# A nanobody against uroporphyrinogen-III synthase

The surface this nanobody covers on uroporphyrinogen-III synthase from Sphingomonadales is made of several loops, the adjoining strands and parts of helices. It mixes nonpolar side chains with polar and charged groups.

Target sequence: MRPLLIIRPEPGNAETAARARAFELDTRCIPLFEVRPVPWSPPDPAPYVGVLLTSASALRTAGPELARYLHLPAFAVGGTTARLARDAGFHSVVVGESDVTRLMGKIATLGLHRLLHFCGKDVRSFDPYGIVIDRCIVYASEAIEPPETFRSALAEGPVAMVHSPLAAVRLAELVEPESRAHIALVAISANAAGAAGQGWEVVAIASQPRDEAILEAAARLCR

Starting nanobody: EVQLVESGGGLVQAGGSLRLSCAASGRTLSILFNGWFRQAPGKERTFVARIMSSGGSTYYADSVKGRFTISRDNAKNTVYLQMNSLKPEDTAIYYCAALALKNPESLEAYWGQGTQVTVSS

Here is the predicted structure of the unmutated complex.
Amino acid sequence: MRPLLIIRPEPGNAETAARARAFELDTRCIPLFEVRPVPWSPPDPAPYVGVLLTSASALRTAGPELARYLHLPAFAVGGTTARLARDAGFHSVVVGESDVTRLMGKIATLGLHRLLHFCGKDVRSFDPYGIVIDRCIVYASEAIEPPETFRSALAEGPVAMVHSPLAAVRLAELVEPESRAHIALVAISANAAGAAGQGWEVVAIASQPRDEAILEAAARLCR
Amino acid sequence: EVQLVESGGGLVQAGGSLRLSCAASGRTLSILFNGWFRQAPGKERTFVARIMSSGGSTYYADSVKGRFTISRDNAKNTVYLQMNSLKPEDTAIYYCAALALKNPESLEAYWGQGTQVTVSS
Repeated sequence: MRPLLIIRPEPGNAETAARARAFELDTRCIPLFEVRPVPWSPPDPAPYVGVLLTSASALRTAGPELARYLHLPAFAVGGTTARLARDAGFHSVVVGESDVTRLMGKIATLGLHRLLHFCGKDVRSFDPYGIVIDRCIVYASEAIEPPETFRSALAEGPVAMVHSPLAAVRLAELVEPESRAHIALVAISANAAGAAGQGWEVVAIASQPRDEAILEAAARLCR
Repeated sequence: EVQLVESGGGLVQAGGSLRLSCAASGRTLSILFNGWFRQAPGKERTFVARIMSSGGSTYYADSVKGRFTISRDNAKNTVYLQMNSLKPEDTAIYYCAALALKNPESLEAYWGQGTQVTVSS
């Protein structure tokens, strides 16, 4: 069985590895990024009917100014983000699917017109369904120096998971072109796959932009 | 199950005032906000005003800001829209709405039947 290389930042790295256990995959957990807070100016909460939270990282990094928005309903993508929103003190938390596009579709049927989105610097686009989304960037994923174990993991000819175009670019920077032929990629999206460049043994794309779907594709490649 | 009943609509001359009421009855739900929307003849329903259950903050469409006031009387389970300085372009069916948690995973919108407001010049 080929090992599965997981490079997303913590705590997502450990979470993907835990899910990989259900697929009986042999994992190498080597984050190539860490999540860091960025300074932000709190917008006036008055225009907003709610807060959109598409990643738990926003809740971990926003800091004390988040208290200005706790009276607004929080629309959280996924259960982890919802739990952290309740822990942060949001009075009302709506848990959506892990897919932000489906959550936005449901929100749009409710007549909501304007949301504040606490997000990362490299947040992915999604269909807002006519809702005005004002972004407030509160964190960034920053590249880190890979540990020595990274080179050992690459030498095993792994299946590498890329959860973003940023991760794909970083992996391509760190893997010499001649070495790519021994590494299979599994990407969360076509944009992430394209960002990795050429030379990889095989490239598979998840059927949906969800961790379970990319793991399903990875499992097929690891066997 | 929640029912919303609007009242207070009618015919009024430009520059006049009306007060709309929205009485809620039925099962208690976790209400996130109450709002007013309107639909002019041949147009889509548009936002007018909302009031948040937590904190009581209000927000208004630009077209009504300074003229309309939303308020809530929690003891009567009633939301009001005070409409002053009415203009012919305010002519519409006015709907009240409540957005509530049905359960931790879902929201549900409850809508009234609407009340006609006609502003003559």

All structures and binding effects described here are computed, not measured. Residues are numbered sequentially along each chain, without an antibody numbering scheme. Each variant is made from the best design so far, called the parent, and compared with it.

## The target loop around L112

The first variant carries F33->Y/A109->G, in CDR1 and CDR3. The starting nanobody has no reliable pose, so neither old residue has contacts to describe. In this variant, the predicted hold on the target is stronger, and it becomes the parent.

Binder Y33 rests against target V49 and L112 and hydrogen-bonds to the backbone of G111 and L112, while binder G109 only grazes target T109 and L110. Tyrosine plausibly helps by adding a hydroxyl to a ring that can cover nonpolar side chains, although the two mutations cannot be judged separately.

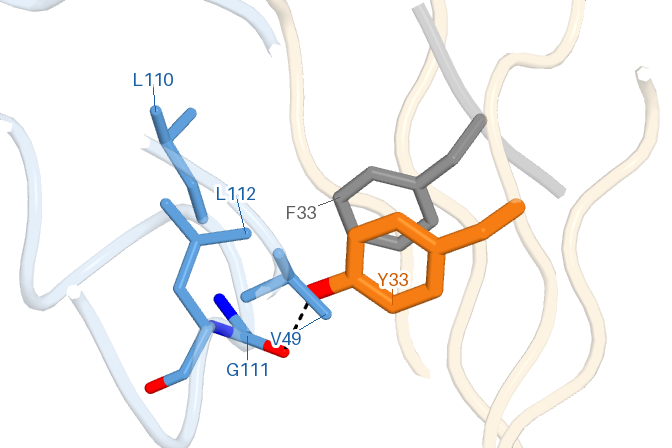
F33->Y beside target V49, L110, G111 and L112, with the old side chain gray, the new one orange and target residues blue. These views use one predicted model apiece and draw its polar contacts as dashes; the discussion ignores those that don't recur across predictions.

Next comes L99->T/N103->S, in CDR3. Binder L99 lies against target L110, and N103 has no lasting contact. With these mutations, predicted affinity rises greatly, and both are carried forward.

T99 hydrogen-bonds to the backbone of target L110 and packs against L112. Binder S103 brushes target S92, which gains a hydrogen bond from the backbone of binder P104. Three contacts disappear: binder Y59 with target A46, binder L107 with target V94, and the salt bridge from binder E105 to target R86. Threonine may suit a site offering both a backbone partner and a nonpolar neighbour, but S103 could share the credit.

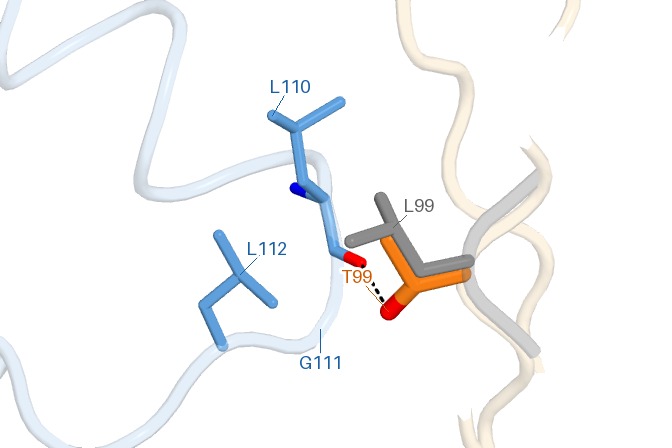
L99->T beside target L110, G111 and L112.

## The surface around target P73 and S92

In M52->R/A100->V/S106->R, the first two old residues have no steady partner, and S106 just reaches target V94. One would expect this variant to bind more tightly than the parent, which it replaces.

R52, in CDR2, lightly touches target H71 and L72. Binder V100 makes no steady contact, and R106 only skims V94, as serine does. Elsewhere, binder L32 now packs against target P73. These small changes do not clearly explain the gain.

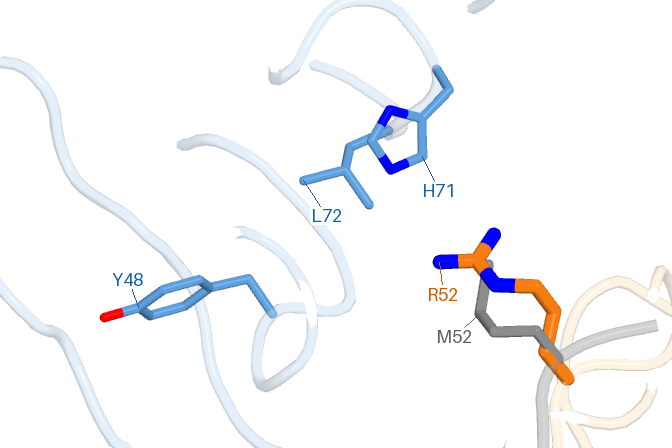
M52->R near target Y48, H71 and L72.

L101->Q/E105->D alters two light contacts of CDR3: L101 with target S92, and E105 with target R86, V93 and V94. The pair is predicted to make the nanobody bind about as well as before, and the parent stays.

Q101 hydrogen-bonds to S92, and D105 forms a salt bridge with R86. These bonds may do little more than repay the cost of stripping water from the polar groups.

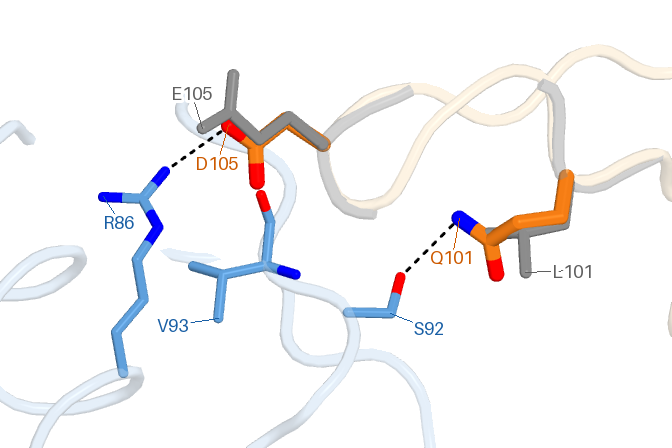
L101->Q/E105->D with target R86, S92 and V93.

L32->Y/A97->Y replaces the leucine lying on target P73 and an alanine that grazes target G111. In modelled binding, this variant is inferior to the parent and is set aside.

Y32 keeps the P73 contact and hydrogen-bonds to the backbone of target H71. Y97 packs against G111 and bonds to its backbone. The added contacts do not account for the loss, though two bulky rings might strain the binder's loops.

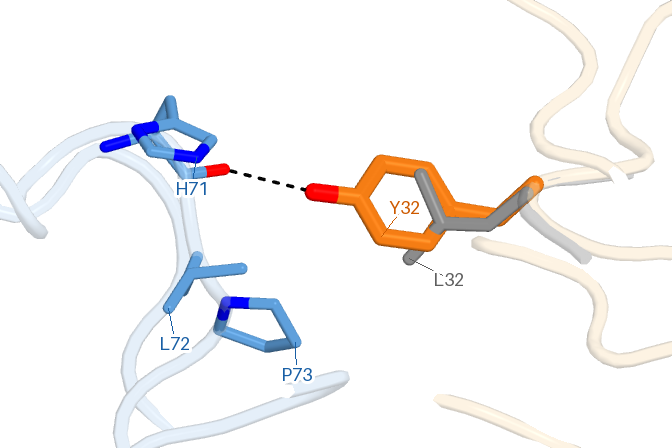
L32->Y beside target H71, L72 and P73.

## CDR3 across target V94 and L110

A98->W/E105->D/G109->K changes three residues with glancing contacts: A98 with target L110, E105 with target R86, V93 and V94, and G109 with target T109 and L110. The variant's computed hold on the target is far weaker, and the parent is retained.

No reliable pose emerges. Since D105 is tolerated alongside Q101, suspicion falls on tryptophan and lysine, which may not fit where small residues approach target L110.

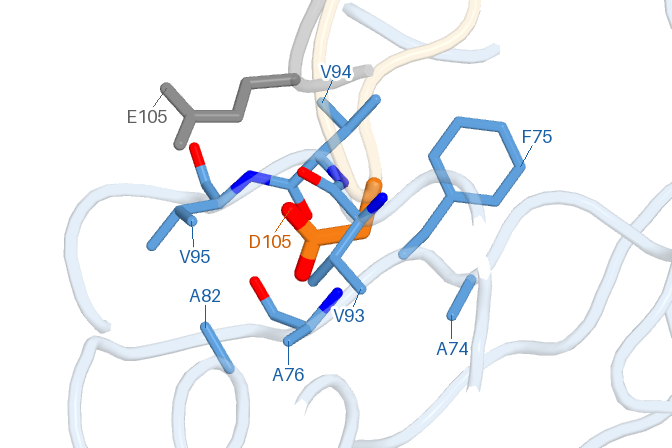
E105->D, overlaid on the parent's pose, near target F75, A82, V93 and V94.

In T99->V/R106->G, the old threonine bonds to the backbone of target L110 and lies against L112, while the arginine skims target V94. With these mutations, affinity is predicted to fall sharply, and neither is kept.

The variant cannot be placed with confidence. Valine has nearly the shape of threonine but lacks its hydroxyl, which points to the lost hydrogen bond. Glycine at 106 may also loosen CDR3.

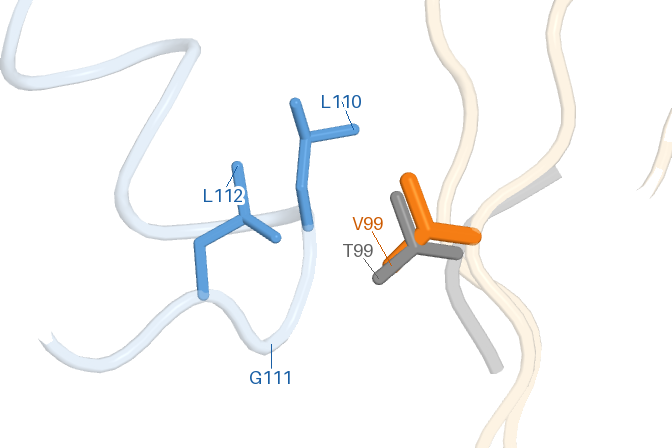
T99->V beside target L110, G111 and L112.

Y33->L/T99->Y changes two residues that cover target L112. In the current parent, Y33 also packs against target V49 and bonds to its backbone, while T99 bonds to that of L110. One would expect this variant to bind far more weakly, so the parent stands.

It has no well-defined pose. Leucine cannot supply the side-chain hydrogen bond at 33, and tyrosine probably carries its hydroxyl too far out to replace threonine at 99. Either could be responsible.

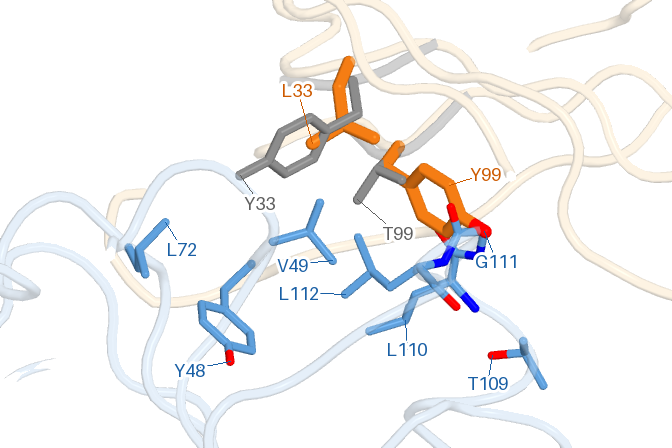
Y33->L/T99->Y, overlaid on the parent's pose, with target V49, L110 and L112.

E105->D/R106->E concerns the glutamate that brushes target R86, V93 and V94, and the arginine beside V94. By prediction, these mutations leave binding about the same, and they are not adopted.

D105 forms a salt bridge with R86, packs against V93 and hydrogen-bonds to its backbone. E106 has no steady contact. Extra bonds at 105 again bring no net gain, and the tolerated charge reversal suggests that 106 need not be positive.

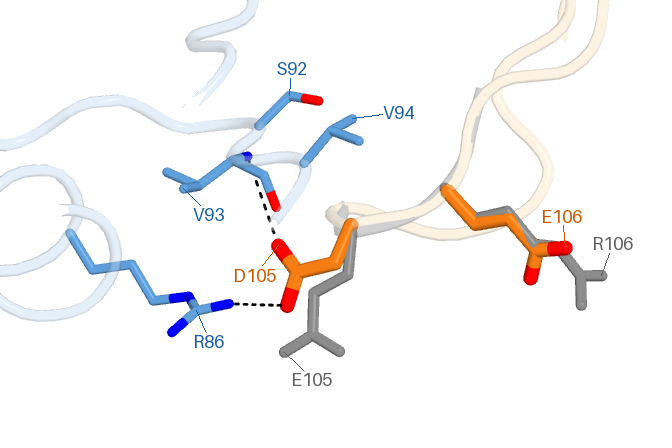
E105->D/R106->E with target R86, S92, V93 and V94.

T99->M/L107->A/G109->F involves the threonine bonded to target L110, a leucine nestled against target P73, F75, V94 and L110, and the glycine grazing target T109 and L110. In predicted binding, the variant is far inferior to the parent and is dropped.

No dependable pose remains. The missing hydroxyl, reduced cover of the nonpolar patch and crowding at binder position 109 are all plausible causes.

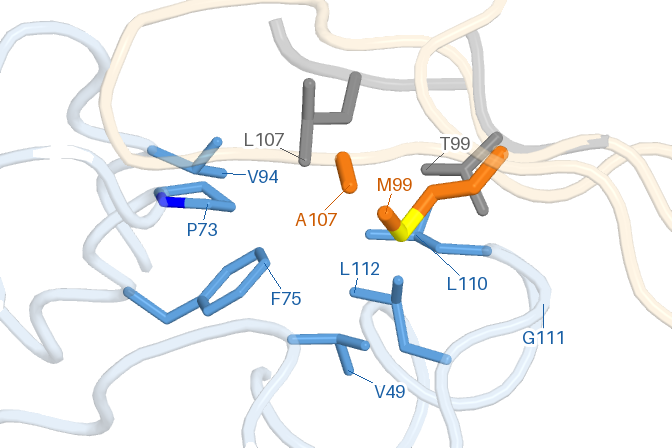
T99->M/L107->A, overlaid on the parent's pose, with target P73, F75, V94, L110 and L112.

T99->I/P104->G replaces the same threonine, at target L110 and L112, and a proline whose backbone hydrogen-bonds to target S92 and to the backbone of V93. Here the modelled hold on the target is much weaker, and the parent is unchanged.

The binder's placement becomes uncertain. Isoleucine retains threonine's branching without its hydroxyl. Glycine could make proline's backbone bonds, but its flexibility may leave them poorly aligned.

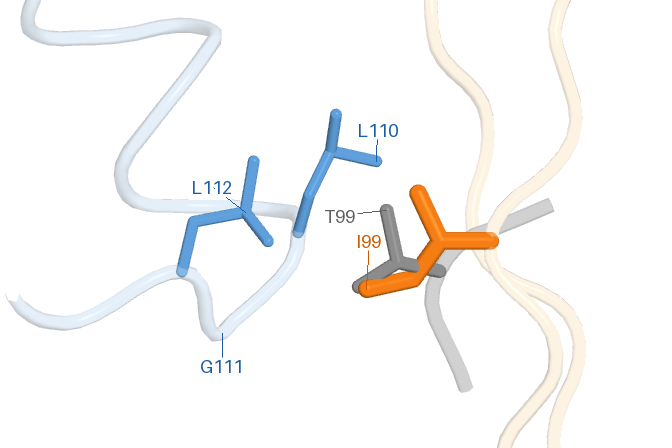
T99->I beside target L110, G111 and L112.

## CDR1 and CDR2 around target V49 and L72

Y33->R/Y59->F/P104->F alters the tyrosine on target V49 and L112, a CDR2 tyrosine resting on target P47, and the proline bonded to target S92 and V93. With these mutations, computed affinity drops steeply, and none is retained.

There is no trustworthy pose to inspect. Arginine brings charge to a largely nonpolar contact, and phenylalanine at 104 removes proline's restraint on the loop. Both seem likelier causes than the conservative change at 59.

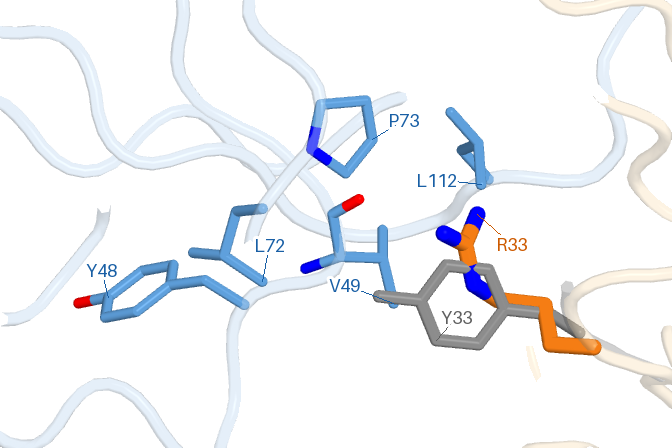
Y33->R, overlaid on the parent's pose, near target V49, L72, P73 and L112.

In L32->N/E105->D, the old leucine covers target P73 and the glutamate lightly meets target R86, V93 and V94. One would expect much weaker binding than the parent's, and the variant is discarded.

N32 has no steady contact, D105 only brushes the same three residues, and binder Y33 loses its bond to the backbone of target V49. Because D105 is tolerated in two other variants, asparagine is the likelier cause. Leucine's packing on P73 may help position the neighbouring Y33.

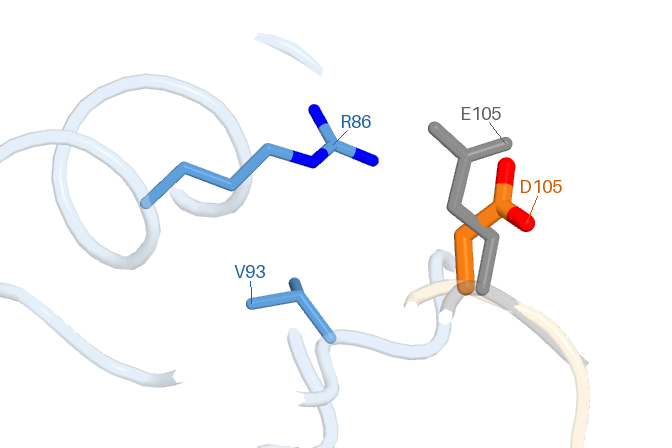
E105->D with target R86 and V93.

R52->E/G109->E puts glutamates where arginine grazes target H71 and L72 and glycine grazes target T109 and L110. The pair is predicted to make the nanobody bind far worse, and the parent remains.

No clear pose is found, and the faint original contacts explain little. Position 109 may lack room for glutamate, or the added negative charge may be unfavorable.

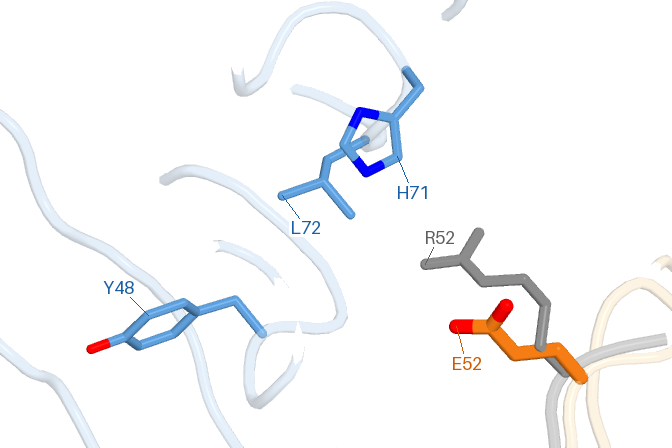
R52->E, overlaid on the parent's pose, near target Y48, H71 and L72.

Y33->M/Y59->L/S103->Q replaces the ring on target V49 and L112, the ring on target P47, and a serine with no steady contact in this parent. In computed binding, the variant is far inferior and is not taken forward.

Its pose is unresolved. Methionine and leucine are nonpolar but offer neither a flat ring nor a hydroxyl, so hydrophobicity alone may be insufficient. An effect of Q103 cannot be excluded.

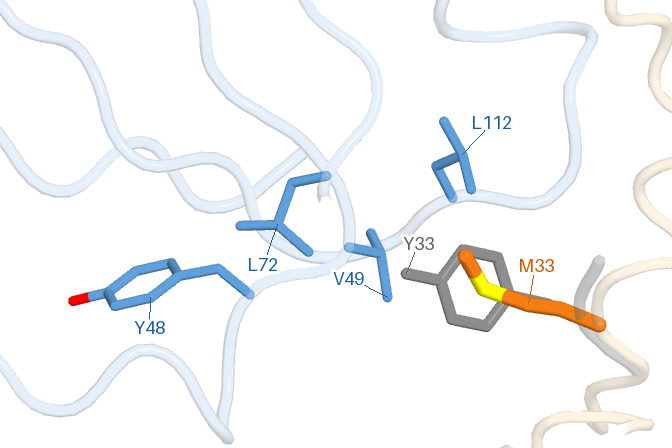
Y33->M, overlaid on the parent's pose, near target Y48, V49, L72 and L112.

## The whole interface

The best design is the third variant, which accumulates F33->Y/M52->R/L99->T/A100->V/N103->S/S106->R/A109->G. It has a confidently modelled interface and is predicted to bind far better than the starting nanobody.

Final sequence: EVQLVESGGGLVQAGGSLRLSCAASGRTLSILYNGWFRQAPGKERTFVARIRSSGGSTYYADSVKGRFTISRDNAKNTVYLQMNSLKPEDTAIYYCAATVLKSPERLEGYWGQGTQVTVSS

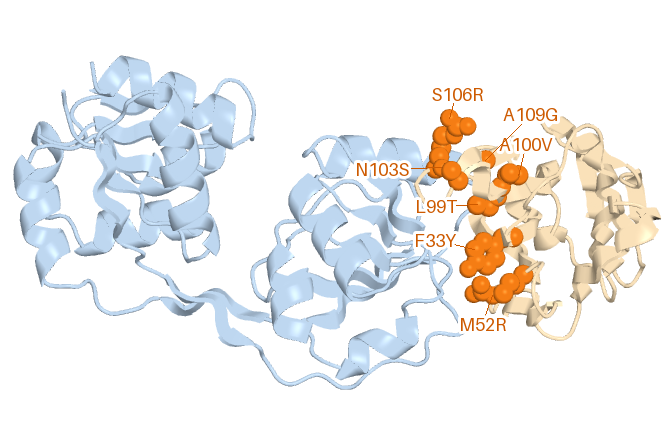
The final complex, with the target pale blue, the binder pale orange and side chains that differ from the start as orange spheres.

The predictions favor a binder that covers the target's nonpolar side chains while hydrogen-bonding to the backbone beside them. Tyrosine at 33 and threonine at 99 do both, around target V49, L110 and L112. Leucines at 32 and 107 cover the patch around target P73, and proline at 104 presents its backbone to target S92 and V93. Support for each comes from variants with several mutations.

Around this core, binder R50 and Y59 meet the target loop from A46 to V49. Framework residues F37, F47 and W111, never varied, lie along the target stretch from T109 to H113.

The predictions disfavor losing the hydroxyl or adding bulk at binder position 99, replacing Y33, P104 or either leucine, and putting large side chains at 97, 98 or 109. Positions 101, 105 and 106 tolerate some polar substitutions, but extra hydrogen bonds and salt bridges in that stretch bring no predicted gain in affinity.